User: The target is the bacterial DNA sulfur modification protein DndE: MSIEHIKLSQKERENLIRLKRLTGIKNWNTLCRWAFCISLANPDKPRRSKIVSDSSLEMTWKVFGGKHHEIYTALLIHRCRQDGIELNDEKMMEQFRYHLKRGIDTLTMDREIKSIDGLHSRALEDEAT

The starting nanobody, numbered sequentially like the target, is: QVQLQESGGGLVQAGGSLRLSCTTSGRTSGIILMSWFRQAPGEEREFVGAIFVFLGPTYYADSVKGRFTISRDNAKNTFYLQMNSLKTEDTAVYYCAATRRSLDLSRPESYAYWGQGTQVTVSS

Folding the sequences together gives this model.
Amino acid sequence: MSIEHIKLSQKERENLIRLKRLTGIKNWNTLCRWAFCISLANPDKPRRSKIVSDSSLEMTWKVFGGKHHEIYTALLIHRCRQDGIELNDEKMMEQFRYHLKRGIDTLTMDREIKSIDGLHSRALEDEAT
Amino acid sequence: QVQLQESGGGLVQAGGSLRLSCTTSGRTSGIILMSWFRQAPGEEREFVGAIFVFLGPTYYADSVKGRFTISRDNAKNTFYLQMNSLKTEDTAVYYCAATRRSLDLSRPESYAYWGQGTQVTVSS
Repeated sequence: MSIEHIKLSQKERENLIRLKRLTGIKNWNTLCRWAFCISLANPDKPRRSKIVSDSSLEMTWKVFGGKHHEIYTALLIHRCRQDGIELNDEKMMEQFRYHLKRGIDTLTMDREIKSIDGLHSRALEDEAT
Repeated sequence: QVQLQESGGGLVQAGGSLRLSCTTSGRTSGIILMSWFRQAPGEEREFVGAIFVFLGPTYYADSVKGRFTISRDNAKNTFYLQMNSLKTEDTAVYYCAATRRSLDLSRPESYAYWGQGTQVTVSS
């Protein structure tokens, strides 16, 4: 059971370009891994959405995960099991895309990412809310 | 503002075991990844292993796989490195590290928070 190829939506690409500017992170795959992990850290299930793959931004799973691509596969499988998702290639790709989109949206809408203090304090908890 | 404190280092004979502890305090919310690194004199920090905090899967450097195990105790805000079948090559200062980003889990540059380190010395 595996994901071999990832192709992103134009909106996702545009948001990643913004994140590159805000963070100084140069590589697409690095931003995508970060976004993926942000979404995995959210205990709520990601929303279903139409999966759109209309941009020129694409990469193999091995490029996405880099040196440690197998651990990102294990993370996705683990999260799908936790969420009660039937494990097959189609469902895993859908879940990956839902998480990736949510992660990118979360990072893009995080007002604290726009400042040095934002990156340092962006995980502030109960005391501030 | 995460504080990390290692403990449990010391002198041990080759073939022996040690358990290191990393106690976390402060604002630990949002931490994605906790890792152990080690550094021998004159060398760069070397990745030992990591744990993904929310999901629990672990990953290890090839040089320690099968001998070292990372675990956690959420009630005590503590992460552990169990080191078995120790070799003289394992001699190093061991560091606990944490990050809210998952850039490259094996690179020290991916980690924002570091402990002070604890010395492990393995004698032959």

Expert: All structures and outcomes here are predictions, not measurements.

User: Is binding to the target preserved in the nanobody's S29->G + S102->E mutant?

Expert: No, predicted binding is reduced. Binder S29 has no steady contact, but S102 in CDR3 lies against target C37 and hydrogen-bonds to target Y72. Glutamate may be too long or too charged there, though the mutant cannot be placed reliably.

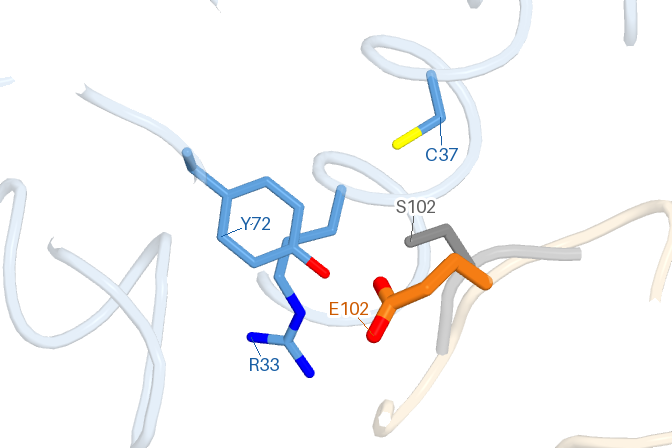
S102->E overlaid on the parent pose near target R33, C37 and Y72, with the old side chain gray, the new one orange and target residues blue. Each close-up shows one of several predicted models, with close polar atoms joined by dashes; the text follows the consensus of the predictions, so the two can differ.

User: Could F54->L + R101->P give the binder a tighter hold?

Expert: No, a looser hold is predicted. In the parent sequence, F54 meets target A41, and R101 meets target W34 and L119. The mutant's pose is uncertain, but both replacements plausibly offer less packing surface.

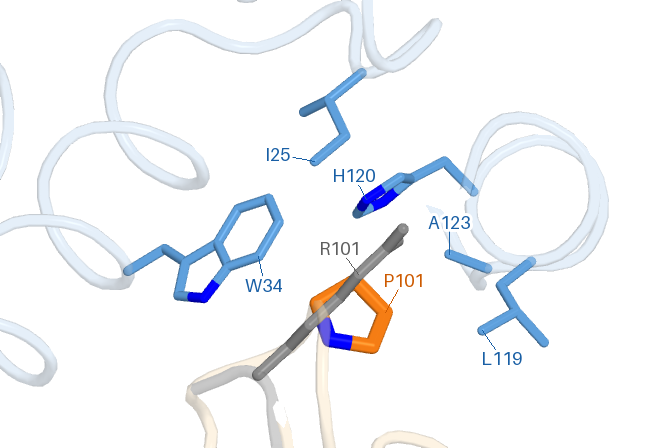
R101->P near target W34 and L119.

User: Any binding penalty from L55->A + S102->P?

Expert: None; it's a large predicted bonus, and this becomes the parent sequence. In CDR2, alanine gives up leucine's packing on target L75 and R79. Proline keeps the contact with target C37 but loses the hydrogen bond to Y72. The binder shifts, bringing its I32 onto target I38 and its F54 onto target C37. Proline may stiffen CDR3 favorably, or alanine may make room; their contributions cannot be separated.

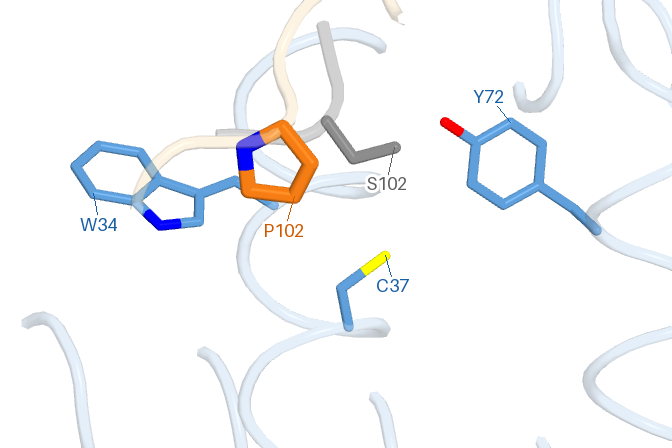
S102->P near target W34, C37 and Y72.

User: Is binding preserved with F54->M + D104->L?

Expert: No, it's predicted to fall sharply. Binder F54 now covers target C37, L40 and A41, while binder D104 only grazes target H68. Losing the ring is the likelier cause, although no dependable pose supports that.

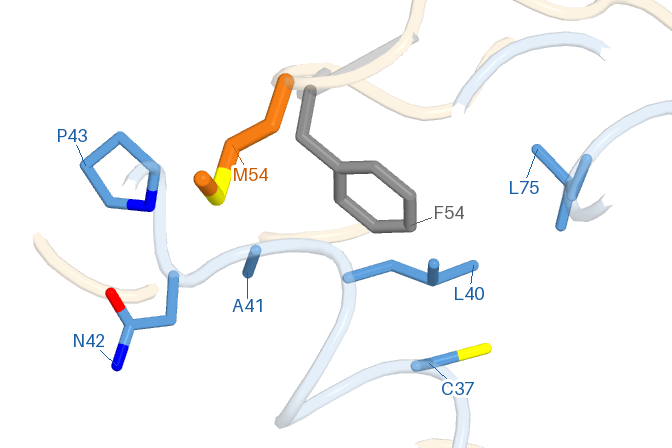
F54->M overlaid on the parent pose near target C37, L40 and A41.

User: Could F54->R + A55->S tighten the hold?

Expert: No, the modelled hold is looser. The pose shifts, and arginine keeps only target A41 of the ring's partners, while serine brushes target H78 and Q82. A charged side chain probably suits this nonpolar patch poorly.

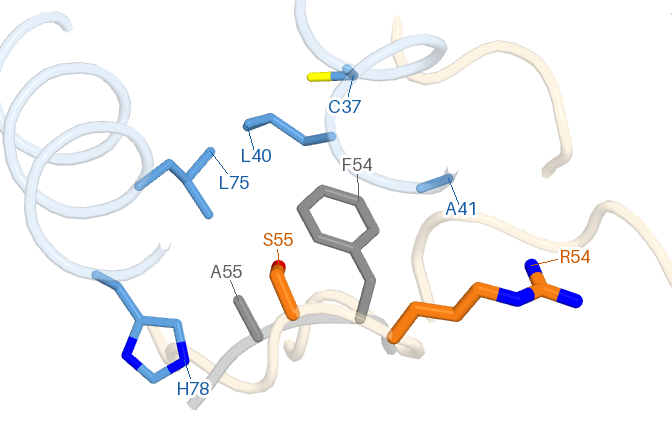
F54->R + A55->S near target C37, L40, A41, L75 and H78.

User: Any penalty from A55->S + R101->F?

Expert: Yes, a large predicted penalty. Binder A55 hardly reaches the target, whereas R101 rests on target W34. A rigid ring may not reproduce arginine's flexible fit, but the mutant's placement is unresolved.

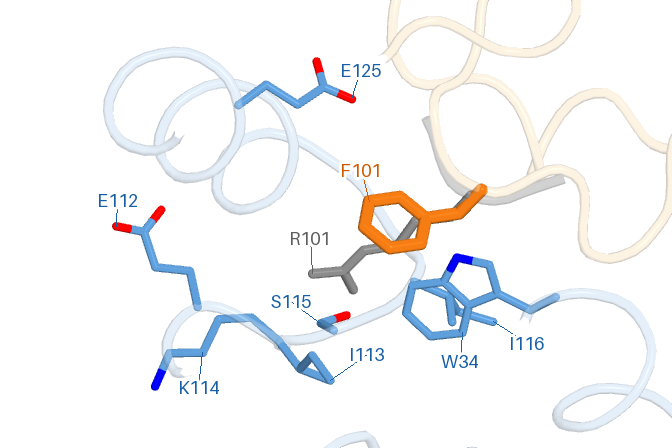
R101->F overlaid on the parent pose near target W34 and I116.

User: Does R100->F + S106->T preserve binding?

Expert: No, computed binding is reduced. Phenylalanine gains packing on target I116 and a backbone hydrogen bond to target W34, but threonine loses serine's hydrogen bond to target H68. As the pose shifts, binder F52 leaves target C37, and binder L103 trades target T30 and R33 for L124. These losses seem to outweigh the gains.

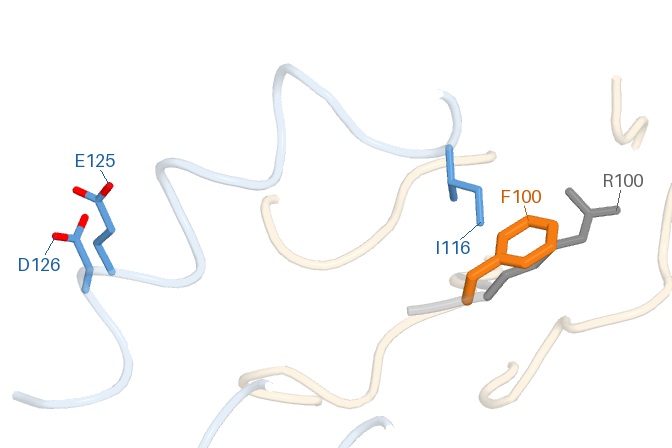
R100->F near target I116, E125 and D126.

User: Could R27->H + R101->Q give a tighter hold?

Expert: No, a much looser one is expected. In CDR1, histidine loses arginine's contact with target D126. Glutamine only skims target W34, where arginine packs against the ring. Either loss could matter.

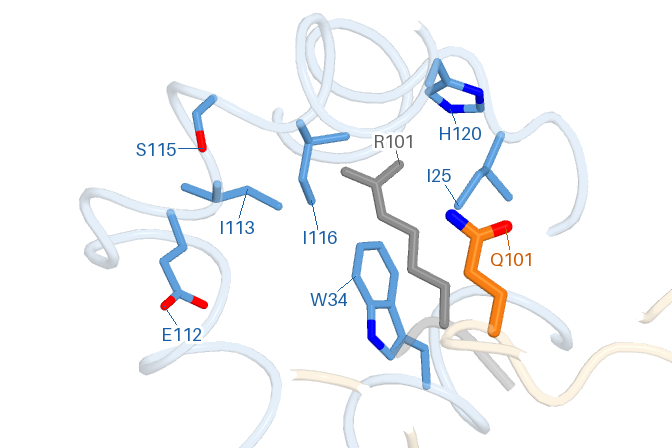
R101->Q near target I25, W34 and H120.

User: Is there a binding penalty from F54->S + L105->V?

Expert: Yes, a heavy one is predicted, and no trustworthy pose emerges. Serine probably cannot cover target C37, L40 and A41, and valine may fall short of leucine's partners, target H68 and I71.

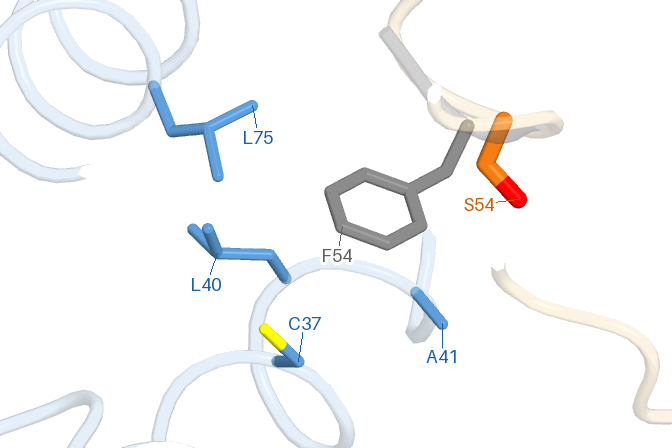
F54->S overlaid on the parent pose near target C37, L40 and A41.

User: Is binding preserved in the P57->S + R101->V mutant?

Expert: No, predicted binding is greatly reduced. Binder P57 sits on target A74, L75 and H78, and binder R101 on target W34. The new contacts are uncertain, but serine may be too polar and valine too short.

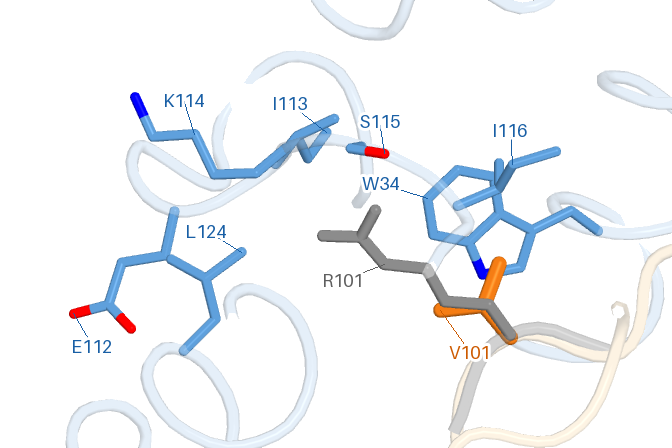
R101->V overlaid on the parent pose near target W34 and I116.

User: Could R107->E + A112->D strengthen the hold?

Expert: Yes, a tighter hold is predicted, making this the parent sequence. Neither original residue touches the target steadily. In the shifted pose, binder E107 forms a salt bridge with target K67, while binder D112 makes no lasting contact. That charge pairing is the likely explanation, though neither edit is tested alone.

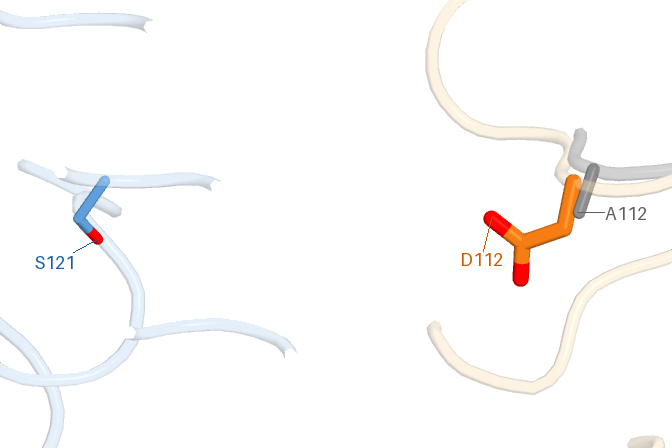
A112->D near target S121.

User: Any penalty from R101->Y + P102->I?

Expert: Yes, a large computed penalty. Tyrosine packs on target W34, I116 and L119 and hydrogen-bonds to the L119 backbone, while isoleucine keeps target C37. However, the binder moves and its L103 loses target I25 and W34, suggesting that new contacts do not compensate for unseating this leucine.

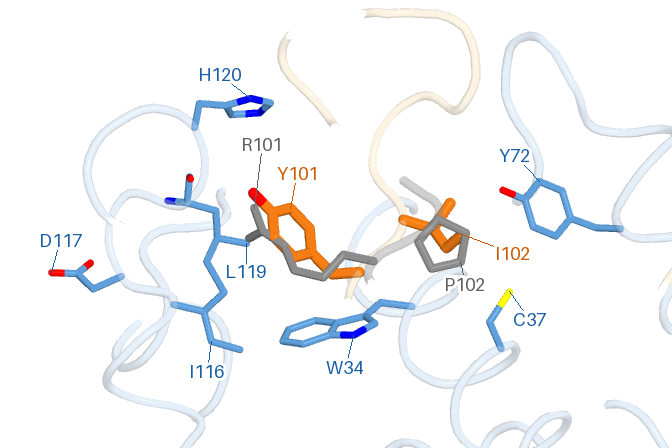
R101->Y + P102->I near target W34, C37, I116 and L119.

User: Does binding hold up with P102->A + L103->F?

Expert: No, it's predicted to drop steeply. Alanine keeps target C37 and adds a backbone hydrogen bond to target Y72. Phenylalanine retains leucine's partners, target I25, T30, R33 and W34. The contacts don't explain this result.

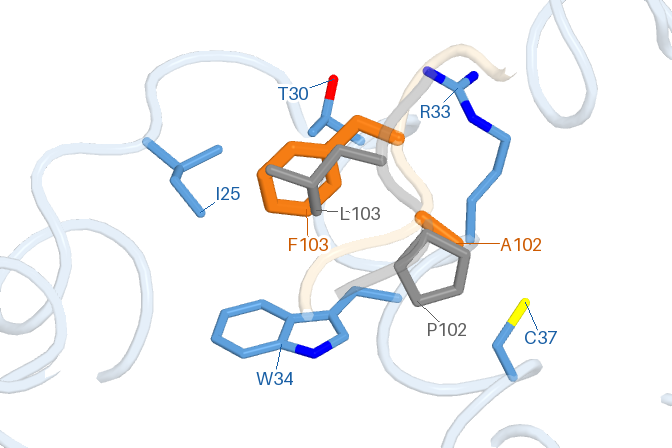
P102->A + L103->F near target I25, T30, R33, W34 and C37.

User: Could F54->P + G56->E give a tighter hold?

Expert: No, the modelled hold is far looser. Proline meets target P43 instead of C37, L40, A41 and L75, while glutamate, like glycine, only grazes target H78. Binder R100 also loses its backbone hydrogen bond to target W34 as the pose shifts. Uncovering the nonpolar patch probably contributes.

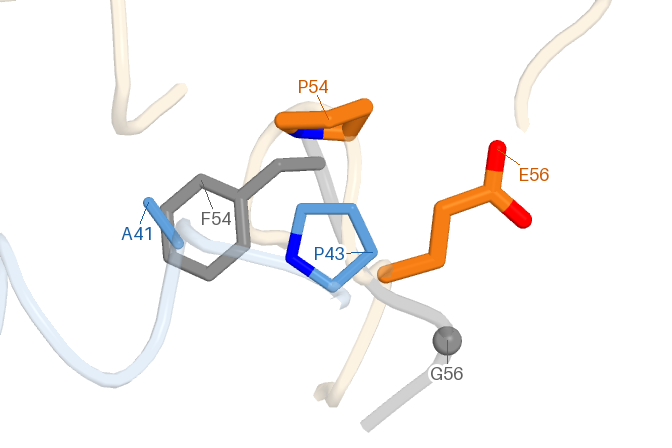
F54->P + G56->E near target A41 and P43, with the parent overlaid on the mutant's pose.

User: Any binding penalty from F54->G + R100->K?

Expert: Yes, a severe one is predicted. Lysine keeps the backbone hydrogen bond to target W34, but glycine leaves only a faint contact with target A41. Binder A55 gains a backbone hydrogen bond to target Q82, apparently too little to replace the ring.

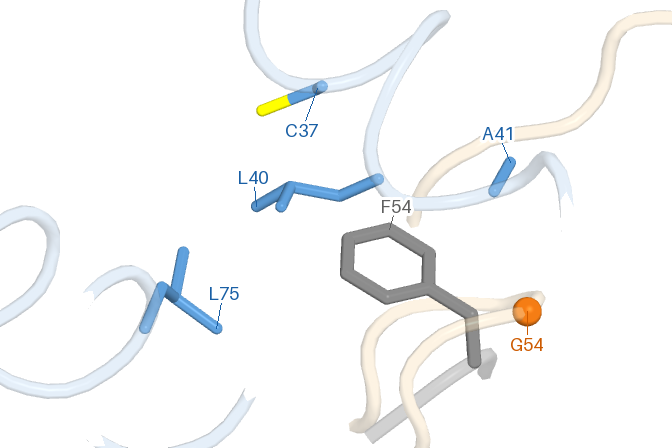
F54->G near target C37, L40, A41 and L75.

User: Is binding preserved with F54->A + R101->L?

Expert: No, expected binding is much weaker. Alanine keeps target L40 and A41 but loses C37 and L75, and leucine meets target I25 and W34. In the shifted pose, binder P102 gains a backbone hydrogen bond to target R33, while binder L103 loses target I25, R33 and W34. Both loops may therefore contribute to the decline.

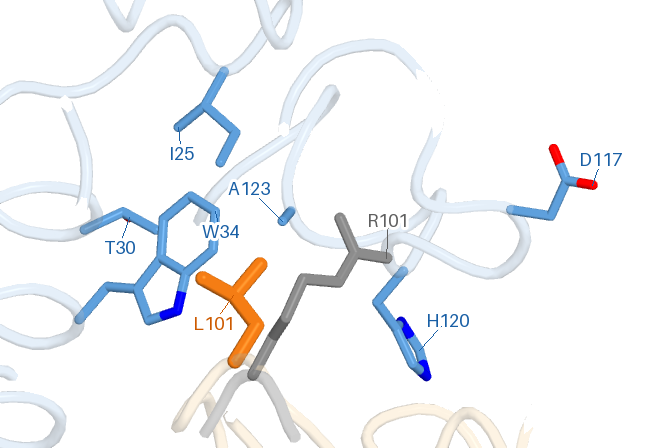
R101->L near target I25, T30 and W34.

User: Could P57->L + S106->T tighten the hold?

Expert: Yes, the predicted hold is tighter, and both edits are kept. Leucine meets target A74, L75 and H78 as proline does, perhaps filling that surface better. Threonine loses serine's hydrogen bond to target K67, but keeps the one to target H68 and packs against it. S106->T also appears in the weaker mutant with R100->F, so it guarantees no gain.

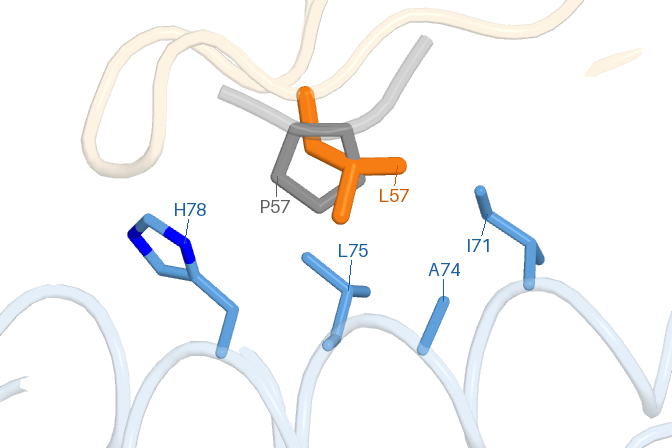
P57->L near target I71, A74, L75 and H78.

User: Which design ranks best overall?

Expert: The one carrying L55->A + P57->L + S102->P + S106->T + R107->E + A112->D, which has a confidently modelled interface and far better predicted binding than the start: QVQLQESGGGLVQAGGSLRLSCTTSGRTSGIILMSWFRQAPGEEREFVGAIFVFAGLTYYADSVKGRFTISRDNAKNTFYLQMNSLKTEDTAVYYCAATRRPLDLTEPESYDYWGQGTQVTVSS

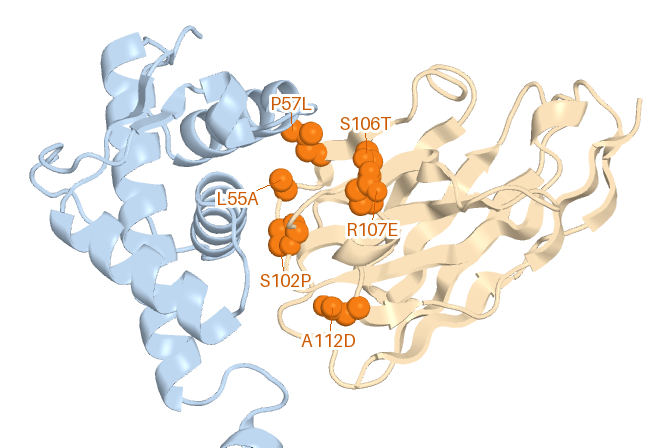
The final complex, with the target pale blue, the binder pale orange and side chains that differ from the start as orange spheres.

User: What does this target want from a binder?

Expert: The predictions favor nonpolar packing on its helices. In CDR2, that means aromatic F52 on target C37, I71 and L75, aromatic F54 on target L40, A41 and L75, and aliphatic L57 on target A74, L75 and H78. In CDR3, they favor the long R101 on target W34, compact P102 on target C37, and L103 on target I25, T30 and W34, with its backbone bonded to target R33.

The target's K67 and H68 loop favors polar partners: acidic E107 for the lysine, and hydrogen-bonding Y59 and T106 for the histidine, with binder L105 packed alongside.

The predictions argue against replacing binder F54 or R101, exchanging P102, or dislodging L103, even for extra contacts elsewhere. Because the edits all come in pairs, these preferences for individual positions remain inferences.